# Fitting a minibinder to the UPF0102 protein A2Y75_05865

The starting design was a 68-residue minibinder that laid its four-stranded sheet against a helix and a neighboring strand of its target, the UPF0102 protein A2Y75_05865 from Actinomycetota.

Target sequence: MRNMGLRQIGIAGEDKACRFLRWHGYHILERNYRSPFGELDIIASRGKWLVFCEVKARSSGERDMALAAVDGTRQQRMARAASHYLSAKGNNEKDCRFDVIALLKDGAKWRIEHVKDAFEVSQS

Starting binder: DLTPREVARERERQGITRPVDPVSANDATVDIYNVDAGGRPYLLLVKRFRDPAGRPRENYYLFRRRPQ

Predicted starting complex, target first:
């Protein structure tokens, strides 16, 4: 019951994230890529960047929790999943980046926040 | 920031020979290395495969690693 509701929100949120990324010049390469090490929500490219995106939906009061949920253990799991993708798909050499697309509820609307390089909280 | 190829050269200069978590699929392997280079921590991914002509090839991919 709860899982079906979360899955419906996740699917709609992923669609919004893909449209946002395409609007900002990214080419979507994969959605819901499955590997033995976990799933990658969105894989996209722009220029030299190969970007692995996770989509999260949170209320505005939970923004810090969404960002804080990205730790070293999760980075290792994501790197293994990315490695599986790369072993199957031979792209040119790329700089890789892990991003979070946060869909933050703001009253009755959702705002999109694109957190680039989420494993290292950006200072640039 | 260093390029993937520059970090790969630094890995070899530092004598880092054992990957953290190798991943194999299809006819390719991807080795993951922890490399500190240029004052920054990286995860270096080295894809080893053969091109259509059968020649051995390597592609390099780079994530910034969270500081330890």

The binder's first three strands covered the target helix around R80 to A88. Strand 4 ran alongside the target's E93 to C96, with binder L62 pairing backbone to backbone with C96. All structures here were predicted, and every binding outcome was computed from them rather than measured.

## The helix end and the adjoining strand

The first mutant, A28K with Y60F, was computed to be unfavorable against the starting design. A28 on strand 2 had rested on target S87, and Y60 on strand 4 had made a backbone hydrogen bond to target E93. Neither replacement held a lasting contact, and binder V23 came away from target S83 and H84. Lysine may have been too long for its spot, though either mutation could have been responsible.

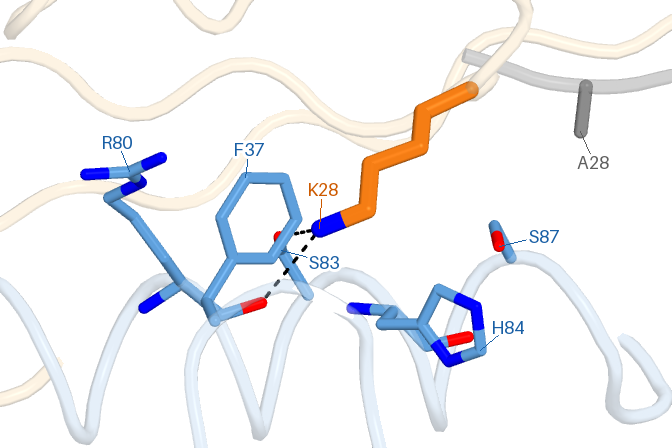
A28K near target H84 and S87, with the old binder overlaid on the new pose, the old side chain gray, the new one orange and target residues blue. Throughout, dashed lines are the polar contacts of just the one model drawn; only those that persist from model to model count as bonds in the text.

N26W made essentially no predicted difference and was not kept. In this binder loop, tryptophan lay against target A88 just as asparagine had, so the large ring apparently found little extra surface to use.

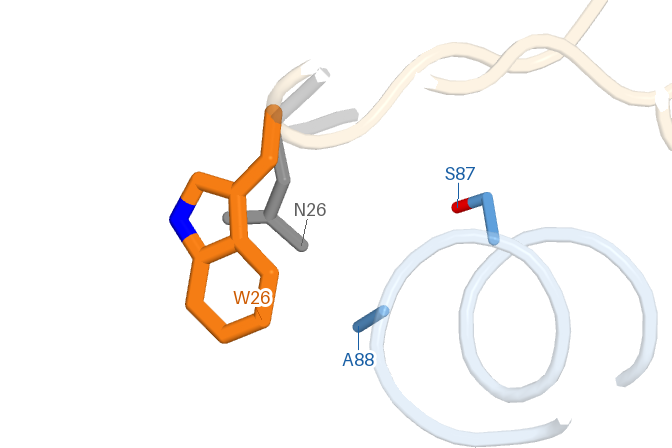
N26W beside target S87 and A88.

For K47L, the predicted effect was strongly negative. From strand 3, the lysine had lain across target L86 and S87 and hydrogen bonded to the backbone of L86 and K89. The mutant could not be placed reliably on the target. A helix's C-terminal end exposes carbonyl oxygens that suit a positive donor, and leucine probably failed because it could not cap them.

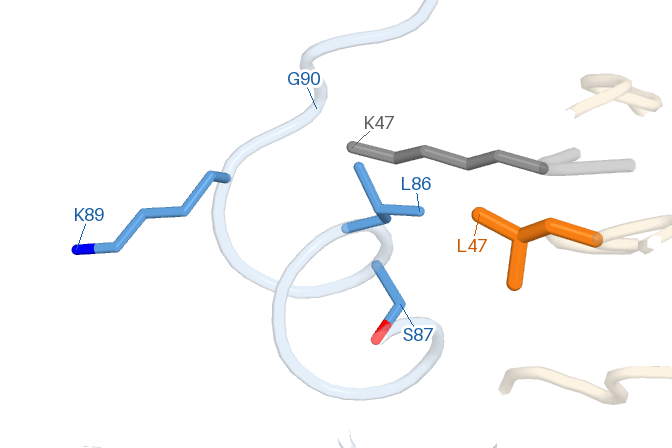
K47L with target L86, S87, K89 and G90.

Pairing E58T with Y61W on strand 4 was computed to be very unfavorable. E58 had only grazed target E93, whereas Y61 had nestled among target L86, E93, K94 and C96. No dependable binding mode remained. An oversized tryptophan was a plausible cause, although the mutations were not separated.

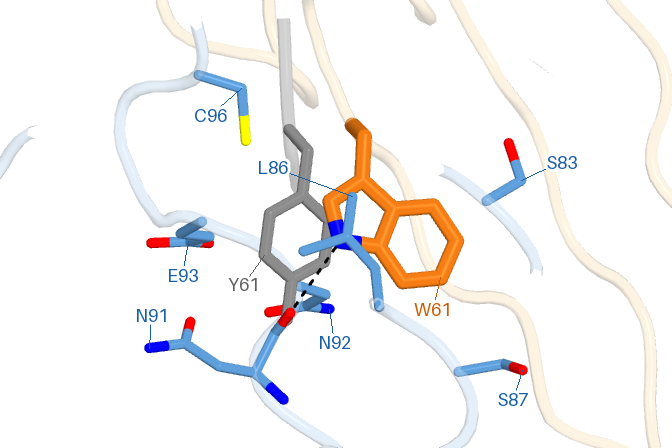
Y61W among target L86, E93 and C96.

R5F plus R65H had a negative predicted effect. R5 on the binder's helix had formed a salt bridge with target E93, and phenylalanine found no stable partner. H65, in the final loop, settled against target V121, where arginine had only brushed Q75. The lost charge pair may have outweighed that gain.

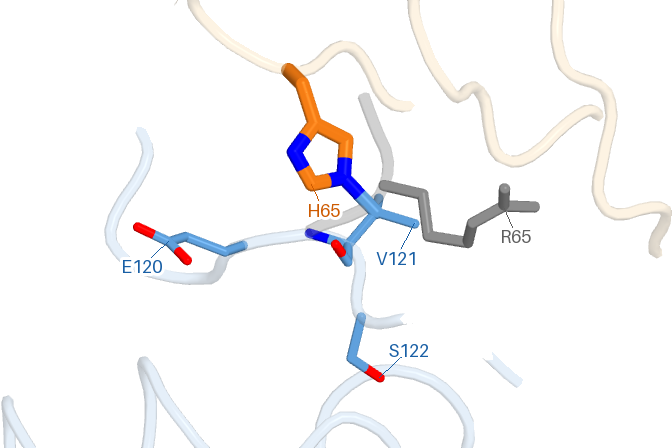
R65H near target E120, V121 and S122, with the old binder overlaid on the new pose.

The N26S and Y61L mutant was computed to be highly unfavorable. Its placement was too uncertain to tell what became of the loop's contact with target A88 or the packing around target L86 and C96. Leucine is hydrophobic but lacks tyrosine's reach and flat face, which may have mattered more than the loop mutation.

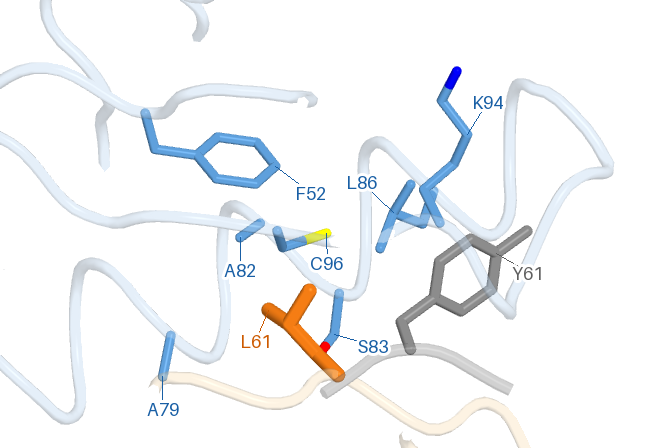
Y61L with target F52, L86, K94 and C96.

Combining P4K with I32D gave a large negative predicted effect. P4 on the binder's helix had touched target D95, and I32 on strand 2 had covered target A79 and R80. The mutant gave no trustworthy complex. Both new charges had opposite charges nearby, but burying a short carboxylate can cost more in desolvation than a salt bridge repays, one possible explanation here.

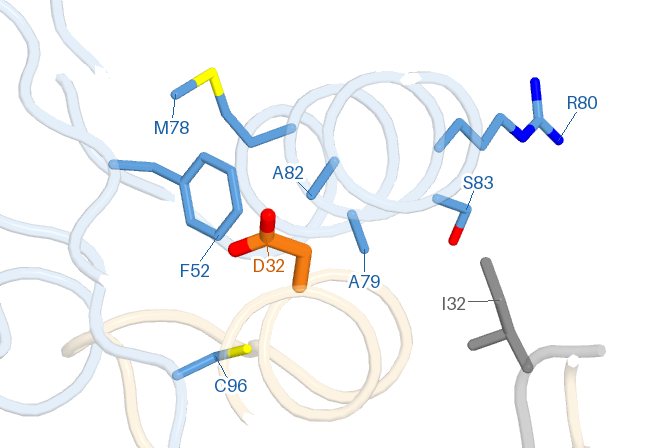
I32D near target A79 and R80, with the mutant overlaid on the earlier pose.

Y61F alone was computed to be strongly favorable, and this mutant became the working design. Phenylalanine kept the contacts with target L86, E93, K94 and C96 and added G90 and N92. Binder N26 and K47 also gained hydrogen bonds to target S87. Since only a hydroxyl was removed, the ring probably seated better without a polar tip to accommodate.

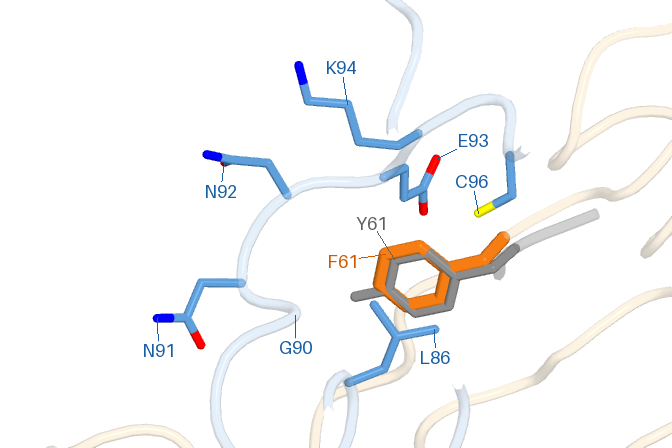
Y61F among target L86, G90, N92, E93, K94 and C96.

On that background, the predicted effect of A25L with K47E was sharply negative. A25 on strand 1 had skimmed target H84 and S87, while K47 had bonded to the backbone of target L86, S87 and G90. No reliable arrangement emerged. Glutamate cannot donate those hydrogen bonds and would face partial negative charges, a reading consistent with K47L.

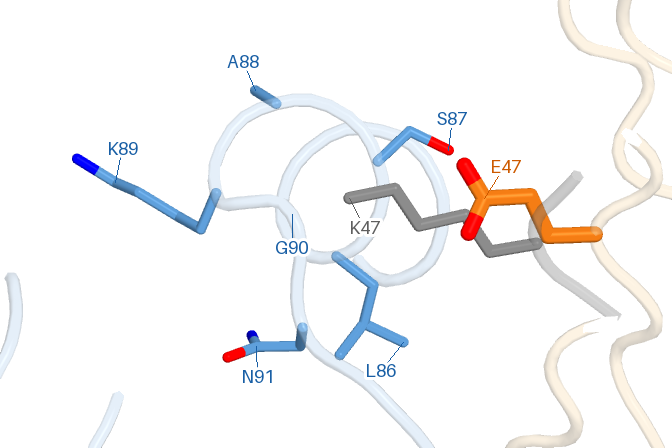
K47E beside target residues L86 through N91.

N26V together with F61M was computed to be very unfavorable. The pair removed the amide that bonded to target S87 and the ring lodged between target L86 and C96, leaving the binder's position unresolved. With the tryptophan and leucine results, this suggested a preference for a six-membered aromatic ring at 61, although each of those mutants carried a second mutation.

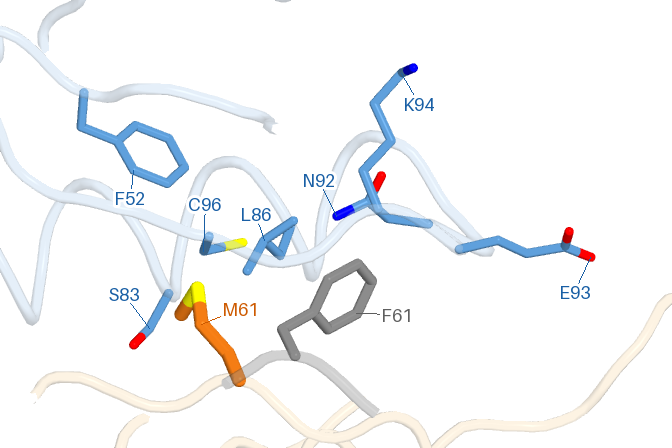
F61M with target L86, N92, E93, K94 and C96.

## The helix face and the loop beyond it

P4I with L43Q left predicted binding about level, so the working design stayed as it was. I4 reached target K94 as well as D95, while Q43 on strand 3 lost leucine's faint contact with target A79. Elsewhere, packing gained around target L86 to A88 may have offset packing lost at F37 and R80.

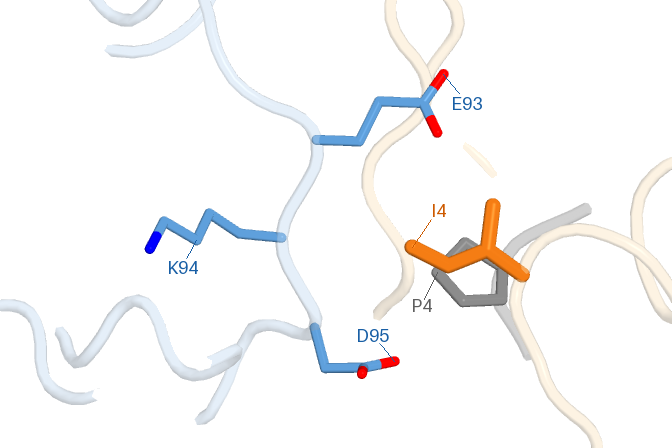
P4I near target E93, K94 and D95.

The predicted effect of A25Y with L45Q was positive, and both were carried forward. Y25 spread over target H84, S87 and A88, a patch alanine had hardly reached. On strand 3, Q45 replaced leucine's packing against target S83 with a hydrogen bond and also touched L86. Binder Y60 gained a backbone pairing with target K94, though N26 lost its bond to S87. Broader coverage and a polar partner for serine could each have helped.

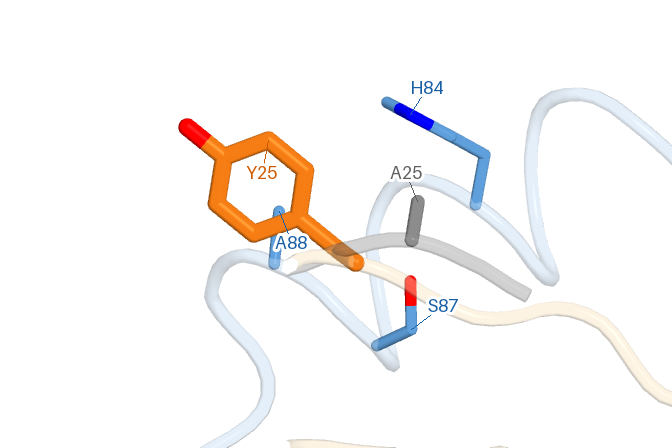
A25Y against target H84, S87 and A88.

Next came P4I with N59Q, computed to be strongly unfavorable. P4 had rested on target D95, and N59 on strand 4 had hydrogen bonded to the backbone of target N91. The mutant had no convincing docked structure. P4I had been tolerated in an earlier pairing, and the contacts did not explain this drop.

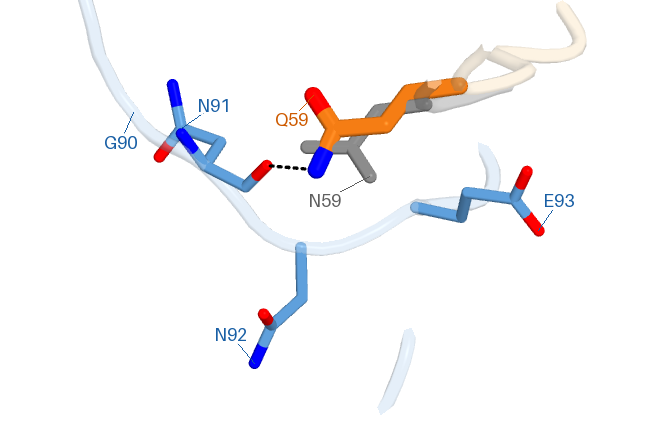
N59Q near target G90, N91, N92 and E93.

## The C-terminal tails

Q68R, at the binder's last residue, had a strongly negative predicted effect. Glutamine had only brushed target Q123, and arginine did little more at E120. However, binder R66 lost its hydrogen bond to target Q75, and R64 left target E120 for a salt bridge with D95, close to the target's positive K48. A rearranged tail may have caused the loss.

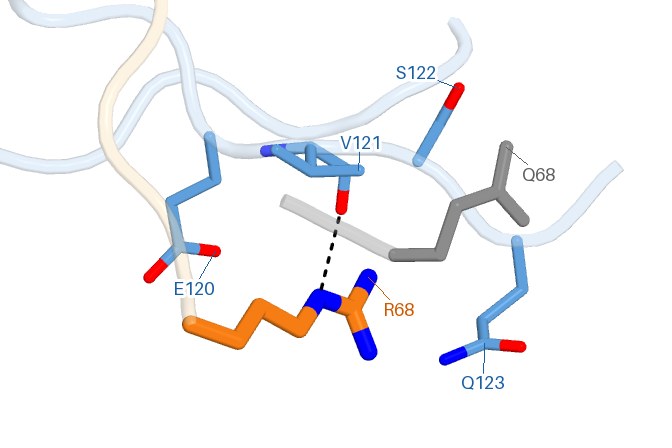
Q68R near target E120 through Q123, with the old binder overlaid on the new pose.

D1E combined with Q68R was likewise computed to be very unfavorable. Neither acid at the binder's first position engaged the target, and R68 merely grazed target V121. Binder P4, Y25 and L43 lost contacts while others gained some. Q68R was the likely cause given its result alone, but the contacts offered no shared mechanism.

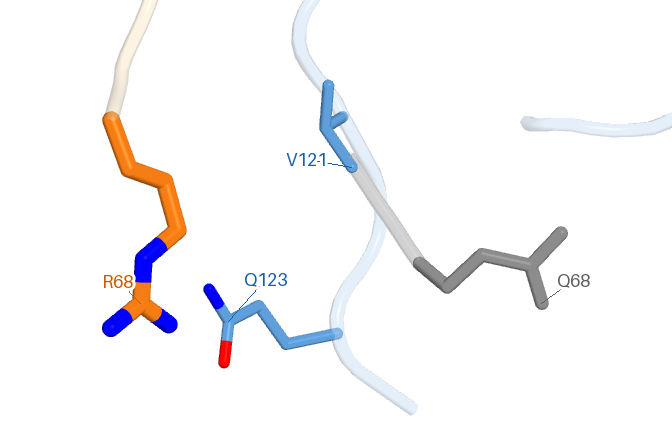
Q68R near target V121 and Q123, with the old binder superposed on the new pose.

## Strand 4 and the rest of the sheet

For E58R with Y60A, the predicted effect was large and negative. E58 had lacked a regular partner, but Y60 had leaned on target E93 and paired with the backbone of K94. The mutant's binding mode was uncertain. Alanine retains the backbone groups yet favors strands less than tyrosine, so it may have loosened the pairing as well as removing the ring.

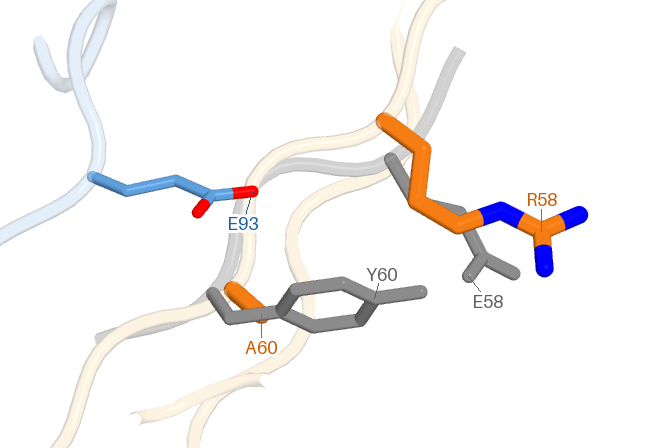
Y60A and E58R near target E93, with the mutant overlaid on the earlier pose.

P22T with N59Q was computed to be favorable and became the working design. Q59 kept the hydrogen bond to the target's N91 backbone and added packing against E93, while binder K47 traded a backbone bond at target S87 for one at K89. Position 22 stayed clear of the target, though replacing proline might have relaxed strand 1. Because N59Q had fared badly alongside P4I, its value appeared to depend on context, and neither mutation could be credited alone.

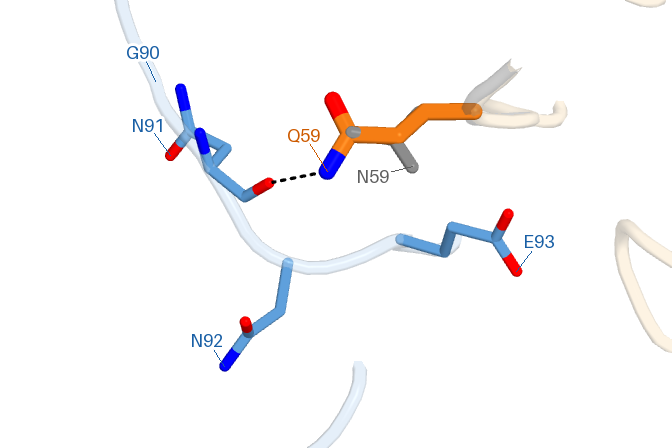
N59Q alongside target residues G90 through E93.

V30L plus Q59S was computed to be roughly neutral and was set aside. L30 on strand 2 added target S83 to valine's contacts with L86 and S87. S59 still bonded to target N91 but no longer lay against E93. Binder V23 lost its packing while P4 and R5 gained contacts, so the changes perhaps canceled.

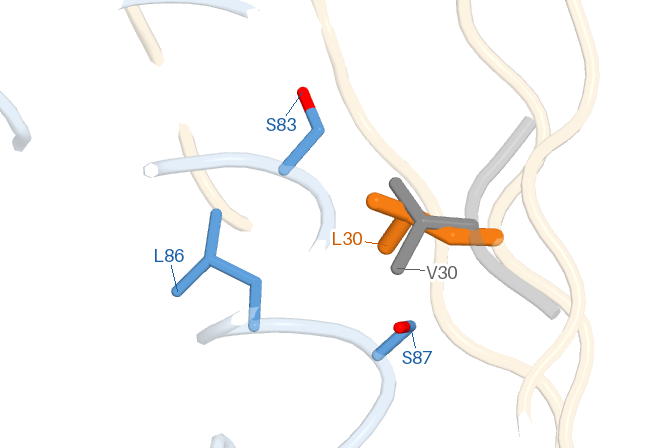
V30L against target S83, L86 and S87.

V23R with R65L produced a strongly negative predicted effect. V23 on strand 1 had fitted against target F37, S83 and H84, whereas arginine sat beside the similarly charged target R80, and binder D21 lost its salt bridge to that residue. L65 rested on target E120, which R65 had scarcely reached. Repulsion at R80 seemed the likelier cause.

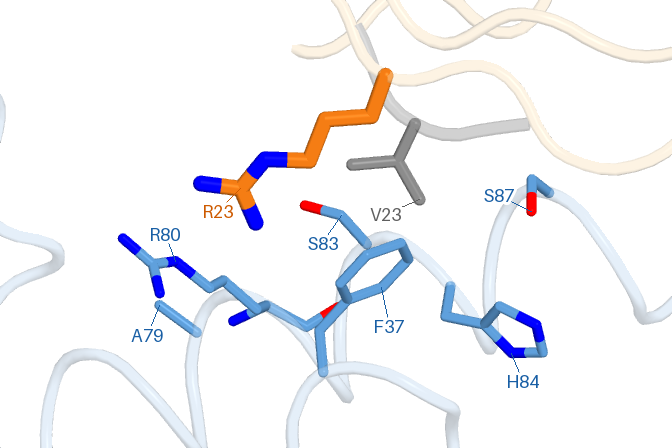
V23R with target F37, R80, S83 and H84.

## What this surface wants

The best design overall carried P22T, A25Y, L45Q, N59Q and Y61F, and its predicted binding was far better than the start's.

Final binder: DLTPREVARERERQGITRPVDTVSYNDATVDIYNVDAGGRPYLLQVKRFRDPAGRPREQYFLFRRRPQ

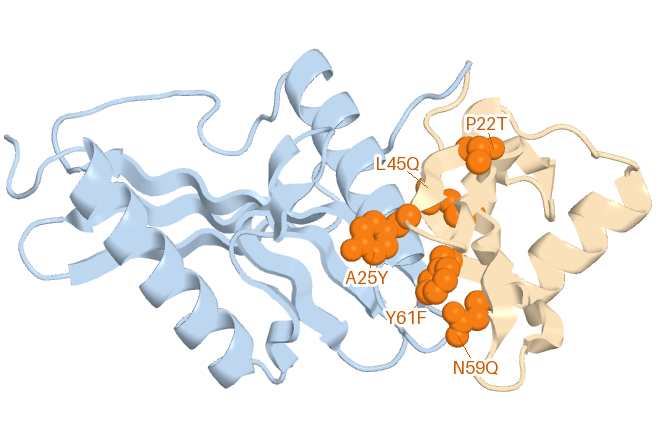
The final complex, with the target pale blue, the binder pale orange and side chains that differ from the start as orange spheres.

The predictions favored a binder strand paired with target K94 and C96, with F61 and F63 packed around target L86 and C96. The clearest evidence, from single mutations, supported phenylalanine at binder position 61, lysine at 47 to cap the target helix, and glutamine over arginine at 68.

Paired mutations gave more tentative support for tyrosine at 25 over target H84 to A88, glutamine at 45 facing target S83, and threonine at 22 together with glutamine at 59. The predictions also favored keeping a small hydrophobic residue at 23, tyrosine at 60, and the salt bridges from binder R5 and D21 to target E93 and R80.

They argued against leucine or glutamate at 47 and, with less certainty, tryptophan or aliphatic side chains at 61, an acid at 32, and a positive charge at 23 beside target R80.